# Design review: a nanobody against a carboxymuconolactone decarboxylase family protein

The target is a carboxymuconolactone decarboxylase family protein from Rhodobacterales, possibly one domain of it, and the binder is a 121-residue nanobody. All structures and binding effects described here are computed, not measured.

Target sequence: MSPAYADNLGRGRDVSERVMPGLEAALAARYDAWLPGFSEWQIGTVYGGVYGRDGADLKTRQIATVAALAVLGDAVRPQMKIHVKAALDLGISPREICEIVMQMALYGGFPAAINALNATLEVFEAEGLEP

Starting design: DVQLQESGGGSVQAGGSLTLSCTASGLFFNIPIMGWYRQAPGKERELIATINSRDNAKYKDSVQGRFIITRDNTGDNTKSTVTLQMNRLKPEDTAVYYCNTEDIAINEETWGQGTRVTVSS

Predicted starting complex, target first:
Amino acid sequence: MSPAYADNLGRGRDVSERVMPGLEAALAARYDAWLPGFSEWQIGTVYGGVYGRDGADLKTRQIATVAALAVLGDAVRPQMKIHVKAALDLGISPREICEIVMQMALYGGFPAAINALNATLEVFEAEGLEP
Amino acid sequence: DVQLQESGGGSVQAGGSLTLSCTASGLFFNIPIMGWYRQAPGKERELIATINSRDNAKYKDSVQGRFIITRDNTGDNTKSTVTLQMNRLKPEDTAVYYCNTEDIAINEETWGQGTRVTVSS
Repeated sequence: MSPAYADNLGRGRDVSERVMPGLEAALAARYDAWLPGFSEWQIGTVYGGVYGRDGADLKTRQIATVAALAVLGDAVRPQMKIHVKAALDLGISPREICEIVMQMALYGGFPAAINALNATLEVFEAEGLEP
Repeated sequence: DVQLQESGGGSVQAGGSLTLSCTASGLFFNIPIMGWYRQAPGKERELIATINSRDNAKYKDSVQGRFIITRDNTGDNTKSTVTLQMNRLKPEDTAVYYCNTEDIAINEETWGQGTRVTVSS
């Protein structure tokens, strides 16, 4: 019998603090007054219920997330930058991130991939990274 | 959302030192850069020092070697204190000094109220 996912919020807190430290407090500060319970729901659902599942590790999940955001184009530029930062913090190399982003030109077109690559390079500059 | 509280300004004789402090609270910064700007009378505001999330510091040439920026996190992204140690001060350093935070992910900035520094001959 597979284990039940009985504590998505607890698992979500553990996972989100590894991927994006401080995220729950920020979500609460920005949204909970208008959407009671939103921060806990977001942490439990995304990081507990999806990212915390044992079928793929966090590095693999962040690569997939960066790839998906690169395809969605420049409308999601803030999320692209945030997840590039999370990928770097999980130990994914700057070169591998660039290769994955460029690879998405095959699926979302070159303009979207170039915009995503430019967003990626902005993160690298802010982090003090050099080729 | 983000609130900045600055302290540490004042008057000092040339050659002296001052330490400015800036505490940012209510923070969530996805990709933070914190820093100090200054504005002398009749001049444009200029960036003088920055520090990133990896504690890499950069300085304007005119303060390199005299000013030291440091950052002290309290264990999460919701509160940070940035300190500017200003040594060997010159009358040309007289200005209002502003703490600044920027989140590169969303291109949002927050500014402190400004702290006056006066360096006498």

Numbering runs sequentially along each chain and follows no antibody scheme.

The starting design sits on a largely helical surface. In CDR1, F28 lies against target G22 and A26, N30 against target I82, I31 against target K81, K85 and V123, and I33 against target A126. In CDR2, N52 hydrogen-bonds to the backbone of target A126 and S53 to target E127, while R54 forms salt bridges with target D89 and E127. In CDR3, I104 rests on target A126 and bonds through its backbone to target K81, and I106 meets target P78. Framework N77 hydrogen-bonds to the backbone of target P21.

Each step edits the template, meaning the best design so far. Edited positions always belong to the binder.

## CDR2 and CDR3 around target A126 and E127

In step 1, N52W, I104K and A105E make the nanobody a far worse predicted binder. No reliable pose emerges, so the new contacts are unknown. Tryptophan may be too bulky where N52 bonds to target A126, and the other edits put charges in place of nonpolar side chains. The starting design remains the template.

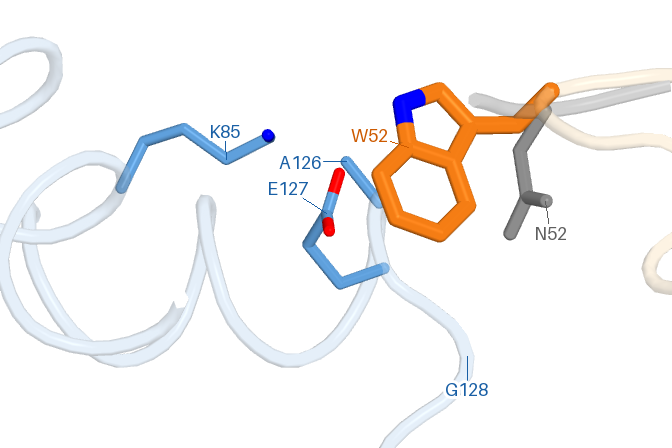
N52W laid onto the earlier pose near target K85, A126, E127 and G128, with the old side chain gray, the new one orange and target residues blue. Dashes in these pictures mark polar contacts in a single prediction; the text follows the consensus of the predictions, so the two can differ.

With R54I, N56Q and A105D present in step 2, predicted binding appears greatly diminished, and the variant cannot be placed with confidence. Isoleucine cannot form the salt bridges R54 makes with target D89 and E127. That is a plausible cost, since binder N56 and A105 only graze the target, but no edit is tested alone.

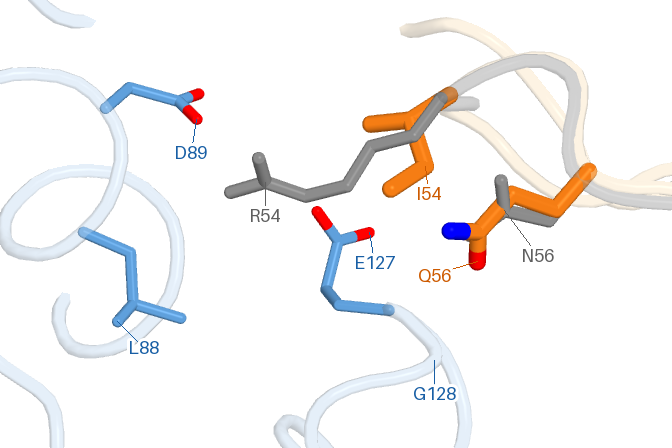
R54I and N56Q laid onto the earlier pose, near target D89, E127 and G128.

Engineered into the template in step 3, I104T and N107K sharply loosen predicted binding. The pose is again uncertain. Threonine offers target A126 less nonpolar surface than isoleucine does, and a lysine at 107 may be repelled by target K81, which the asparagine only brushes.

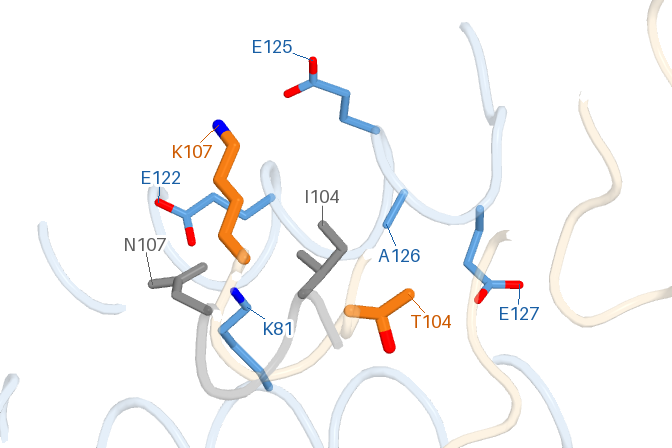
I104T and N107K beside target K81, E122 and A126.

## CDR1 and CDR3 around target K81 and I82

In step 4, N30F and N107E make the design bind better in prediction. Binder F30 keeps the contact with target I82 and adds target L23, both suitable partners for an aromatic ring. Binder E107 turns a marginal contact into salt bridges with target R77 and K81, apparently tolerating the like charge of target E122 nearby. Binder E108 also pairs with target R30. Either edit could account for the gain, and both enter the template.

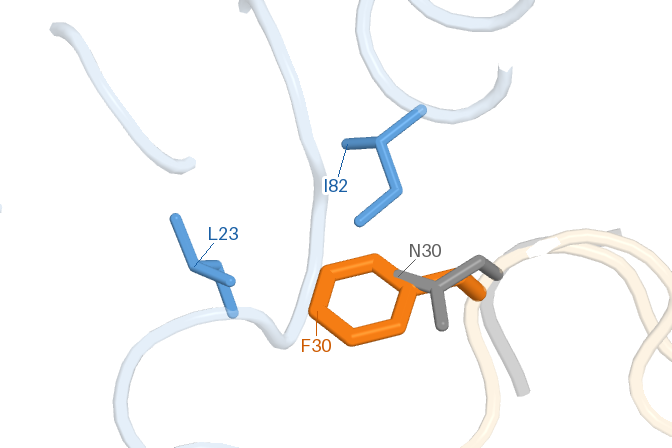
N30F with target L23 and I82.

In the presence of I31Y, I33F and I104W, in step 5, modelled binding appears much diminished. Binder Y31 has no stable contact where isoleucine met target K81, K85 and V123. Binder F33 stays on target A126, while W104 spreads across target K81, V123 and A126 without the backbone hydrogen bond. The pose shifts and binder E107 loses target K81, suggesting that the larger rings do not fit together.

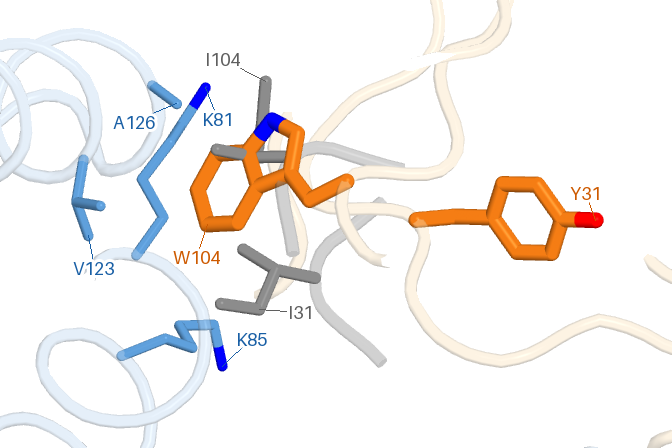
I104W and I31Y near target K81, K85, V123 and A126, with the old binder laid onto the new pose.

Built into the template in step 6, I31L and I104F greatly weaken predicted binding. Binder L31 trades target K81 for A126 and E127, while binder F104 keeps the isoleucine's packing and backbone bond. These modest contact changes do not explain so large a loss.

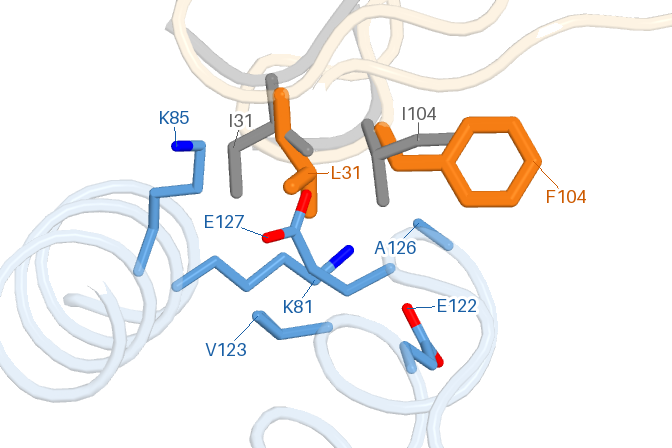
I31L and I104F among target K81, K85, V123, A126 and E127.

In step 7, F28L, I33L and I106P make expected binding far worse, and no dependable pose is found. In the template, F28 covers target A26, I33 meets target A126, and I106 skims target R30 and P78. The leucines may fit their patches less well, or proline may distort CDR3.

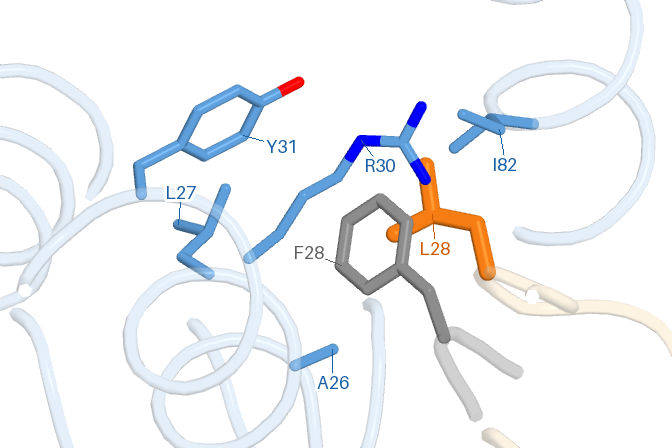
F28L near target A26, L27, R30, Y31 and I82.

With I33T and I106L in step 8, computed binding appears much reduced. The smaller, polar T33 loses steady contact with target A126, while L106 stays as marginal as the isoleucine. CDR1 contacts also rearrange: binder F29 picks up target L23 and I82, binder F30 exchanges target L23 for K85, and binder I31 loses target K81 and K85. Binder I33 may therefore help to seat the loop.

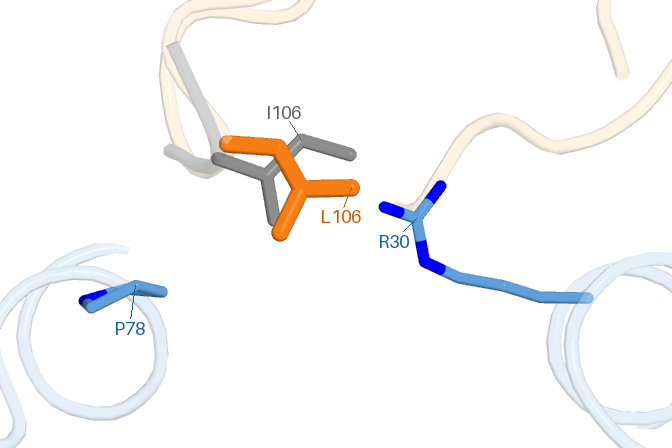
I106L beside target R30 and P78.

Introduced in step 9, I31L, P32V and N56I tighten predicted binding. Binder L31 keeps target K81, K85 and V123 and adds E127. Position 32 still has no steady contact, and position 56 remains peripheral. Elsewhere, binder F28 gains target M20 and binder F30 gains target M20 and P21, although F30 leaves target L23 and binder E108 loses its salt bridge.

Replacing proline may let CDR1 settle differently. Since I31L also appears in the weaker design of step 6, leucine alone is no assurance of a gain. All three edits join the template.

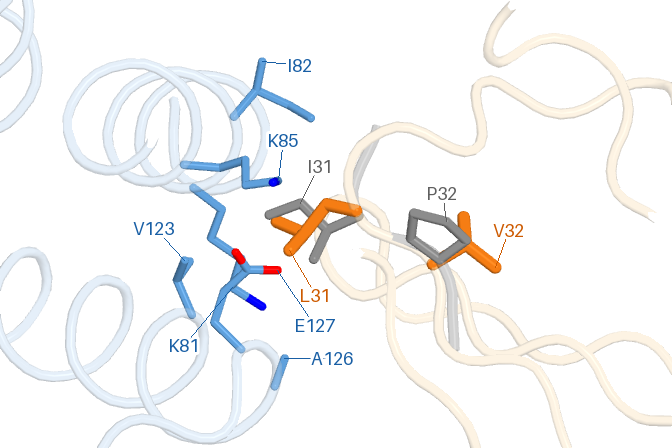
I31L and P32V near target K81, K85, V123 and E127.

## CDR1 and CDR2, from target M20 to E127

In step 10, F28Y, L31G and N52D make the nanobody a far worse predicted binder, with no trustworthy pose. Glycine removes the side chain lying on target K81, K85, V123 and E127. Aspartate brings negative charge to where N52 bonds to the backbone of target A126 and the acidic E127, and tyrosine adds a hydroxyl at a nonpolar patch. Any of these could contribute.

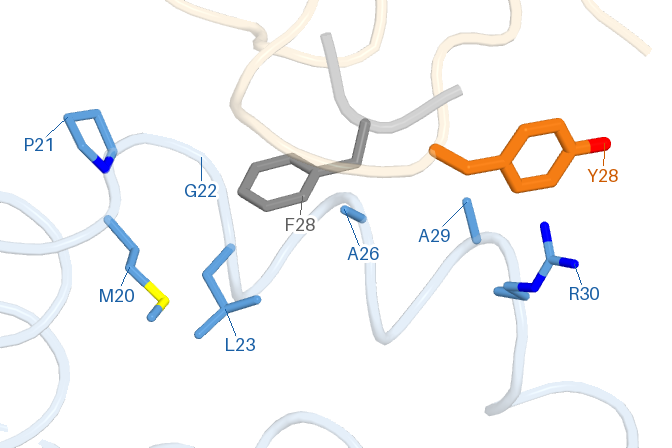
F28Y near target M20, P21, L23, A26 and R30.

In the presence of F28M, F30R and S53Y, in step 11, predicted binding appears greatly diminished. Binder M28 keeps target A26 and reaches target R30, but gives up target M20, G22 and L23. The new arginine only grazes target K85, whereas F30 spans target M20, P21, I82, K85 and A86. Binder Y53 loses the hydrogen bond to target E127. New packing by binder F29 apparently cannot compensate.

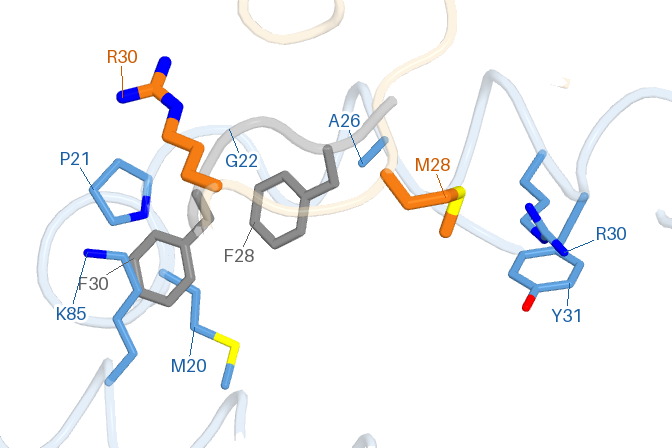
F28M and F30R with target M20, P21, A26, R30 and K85.

Engineered into the template in step 12, F28Y and S53I loosen modelled binding. Binder Y28 keeps the ring's packing and hydrogen-bonds to the backbone of target M20 and P21. Binder I53 lies against target K85, A126 and E127 and gains a backbone bond to A126. However, binder positions 52 and 53 lose their hydrogen bonds to target E127, which may outweigh the added contacts.

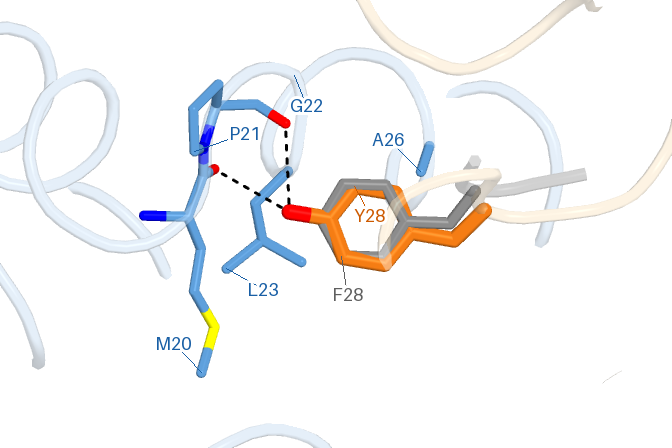
F28Y against target M20, P21, G22, L23 and A26.

In step 13, F30E, N52M and I104R make computed binding far worse. Of the phenylalanine's partners, binder E30 retains only target M20, which binder F28 now loses. Binder M52 touches target G128 in place of the asparagine's hydrogen bonds. Binder R104 keeps the old contacts and adds a salt bridge with target E125, seemingly too little to offset those losses.

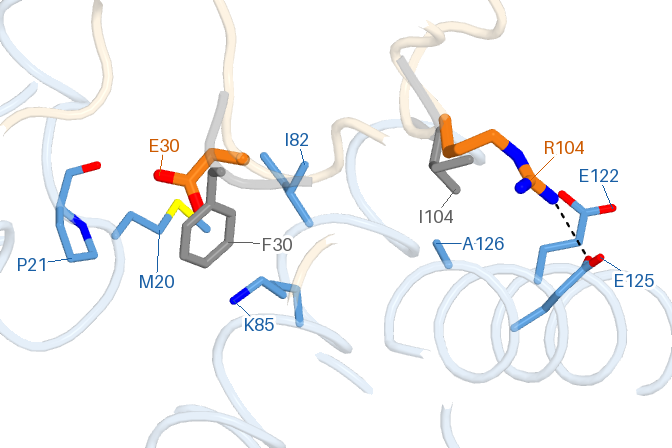
F30E and I104R with target M20, I82, K85, E125 and A126.

With F28V, R54F and I56L in step 14, predicted binding appears much weaker. Binder V28 reaches only target A26, which framework T78 loses. Binder F54 lies against target D89 and E127 but cannot form the arginine's salt bridge, and L56 remains peripheral. Lost ring coverage and lost charge pairing are both plausible causes.

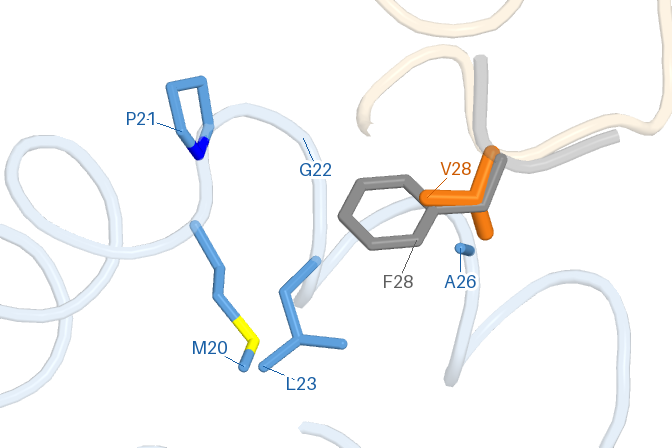
F28V beside target M20, G22, L23 and A26.

Placed in the template in step 15, F30V, L31I and I56P sharply loosen expected binding. Binder V30 holds only target K85, suggesting that this position needs size as well as nonpolar character. Binder I31 loses target E127, P56 makes no steady contact, and binder N52 loses its bond to the backbone of target E127.

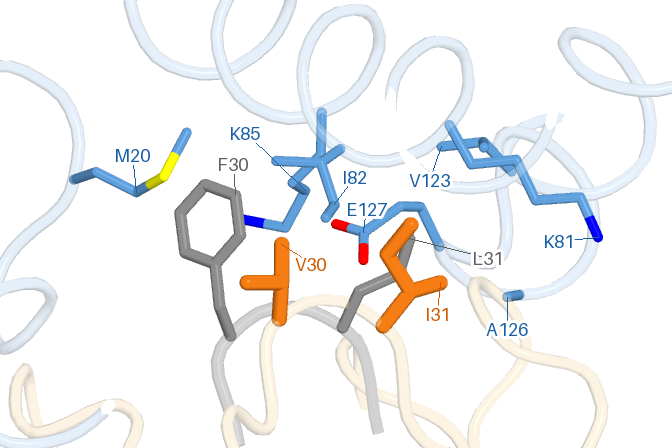
L31I and F30V among target M20, K81, I82, K85, V123 and E127.

## The rim near target G128, P78 and R77

In step 16, I56K and I106L leave predicted binding about the same. Both positions move beyond glancing contact: K56 hydrogen-bonds to the backbone of target G128, and L106 rests on target P78. Binder F28 gains target I82 and binder R54 pairs with target D89, while binder T78 loses target A26. These rim positions seem tolerant of the changes, and the template is kept as it is.

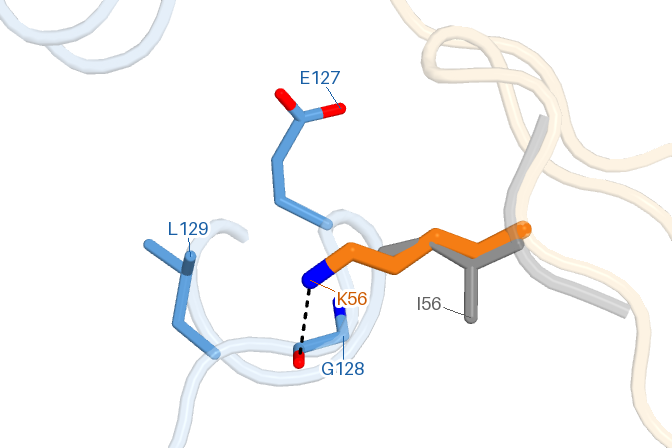
I56K beside target E127, G128 and L129.

In the presence of S53V and E107Y, in step 17, modelled binding appears greatly diminished. Like isoleucine in step 12, V53 exchanges the hydrogen bond to target E127 for packing and a backbone bond to target A126. Binder Y107 lies against target E122 and hydrogen-bonds to it, but forfeits the salt bridges with target R77 and K81. Framework N77 loses its hydrogen bond and T78 its contact with target A26. The lost polar pairings probably matter more than the new packing.

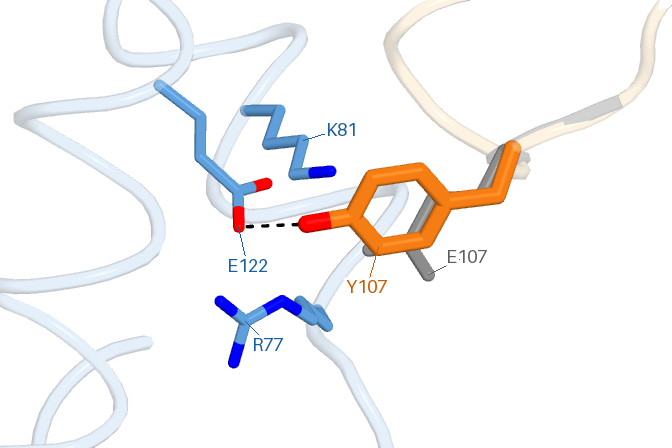
E107Y with target R77, K81 and E122.

## The interface as a whole

The best design is the template from step 9, which carries N30F, I31L, P32V, N56I and N107E. It is predicted to bind far better than the starting design, and its interface is modelled with confidence.

Final design: DVQLQESGGGSVQAGGSLTLSCTASGLFFFLVIMGWYRQAPGKERELIATINSRDIAKYKDSVQGRFIITRDNTGDNTKSTVTLQMNRLKPEDTAVYYCNTEDIAIEEETWGQGTRVTVSS

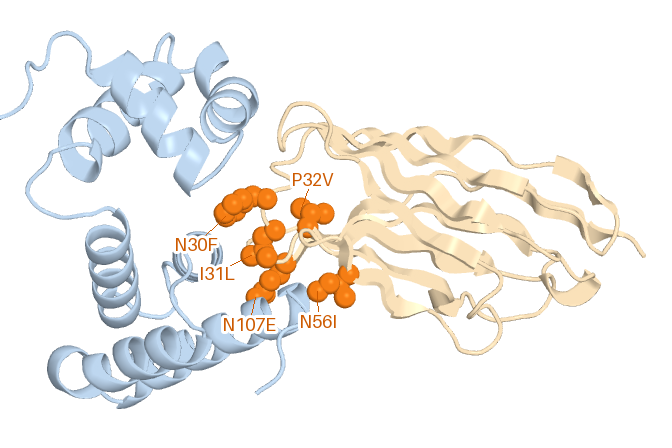
The final complex, with the target pale blue, the binder pale orange and side chains that differ from the start shown as orange spheres.

Because every step combines edits, the preferences at single positions are inferences. The predictions favor a nonpolar CDR1, with phenylalanine at 28 over target M20, G22, L23 and A26, and another at 30 reaching from target M20 and P21 to I82, K85 and A86. They favor medium aliphatic side chains at binder 31, 33 and 104, against the surface formed by target K81, K85, V123 and A126. Valine at binder 32 accompanies this arrangement without steady contact of its own.

Around that core, the predictions favor matched polar partners: binder N52 for the backbone of target A126 and E127, binder S53 and R54 for target E127, and binder E107 for target R77 and K81. Binder 56 and 106 appear to allow some variation.

The predictions disfavor small or charged replacements for the CDR1 phenylalanines, aromatic or polar replacements at binder 33 and 104, and trading the polar contacts at binder 52, 53, 54 or 107 for bulk, even where that adds packing.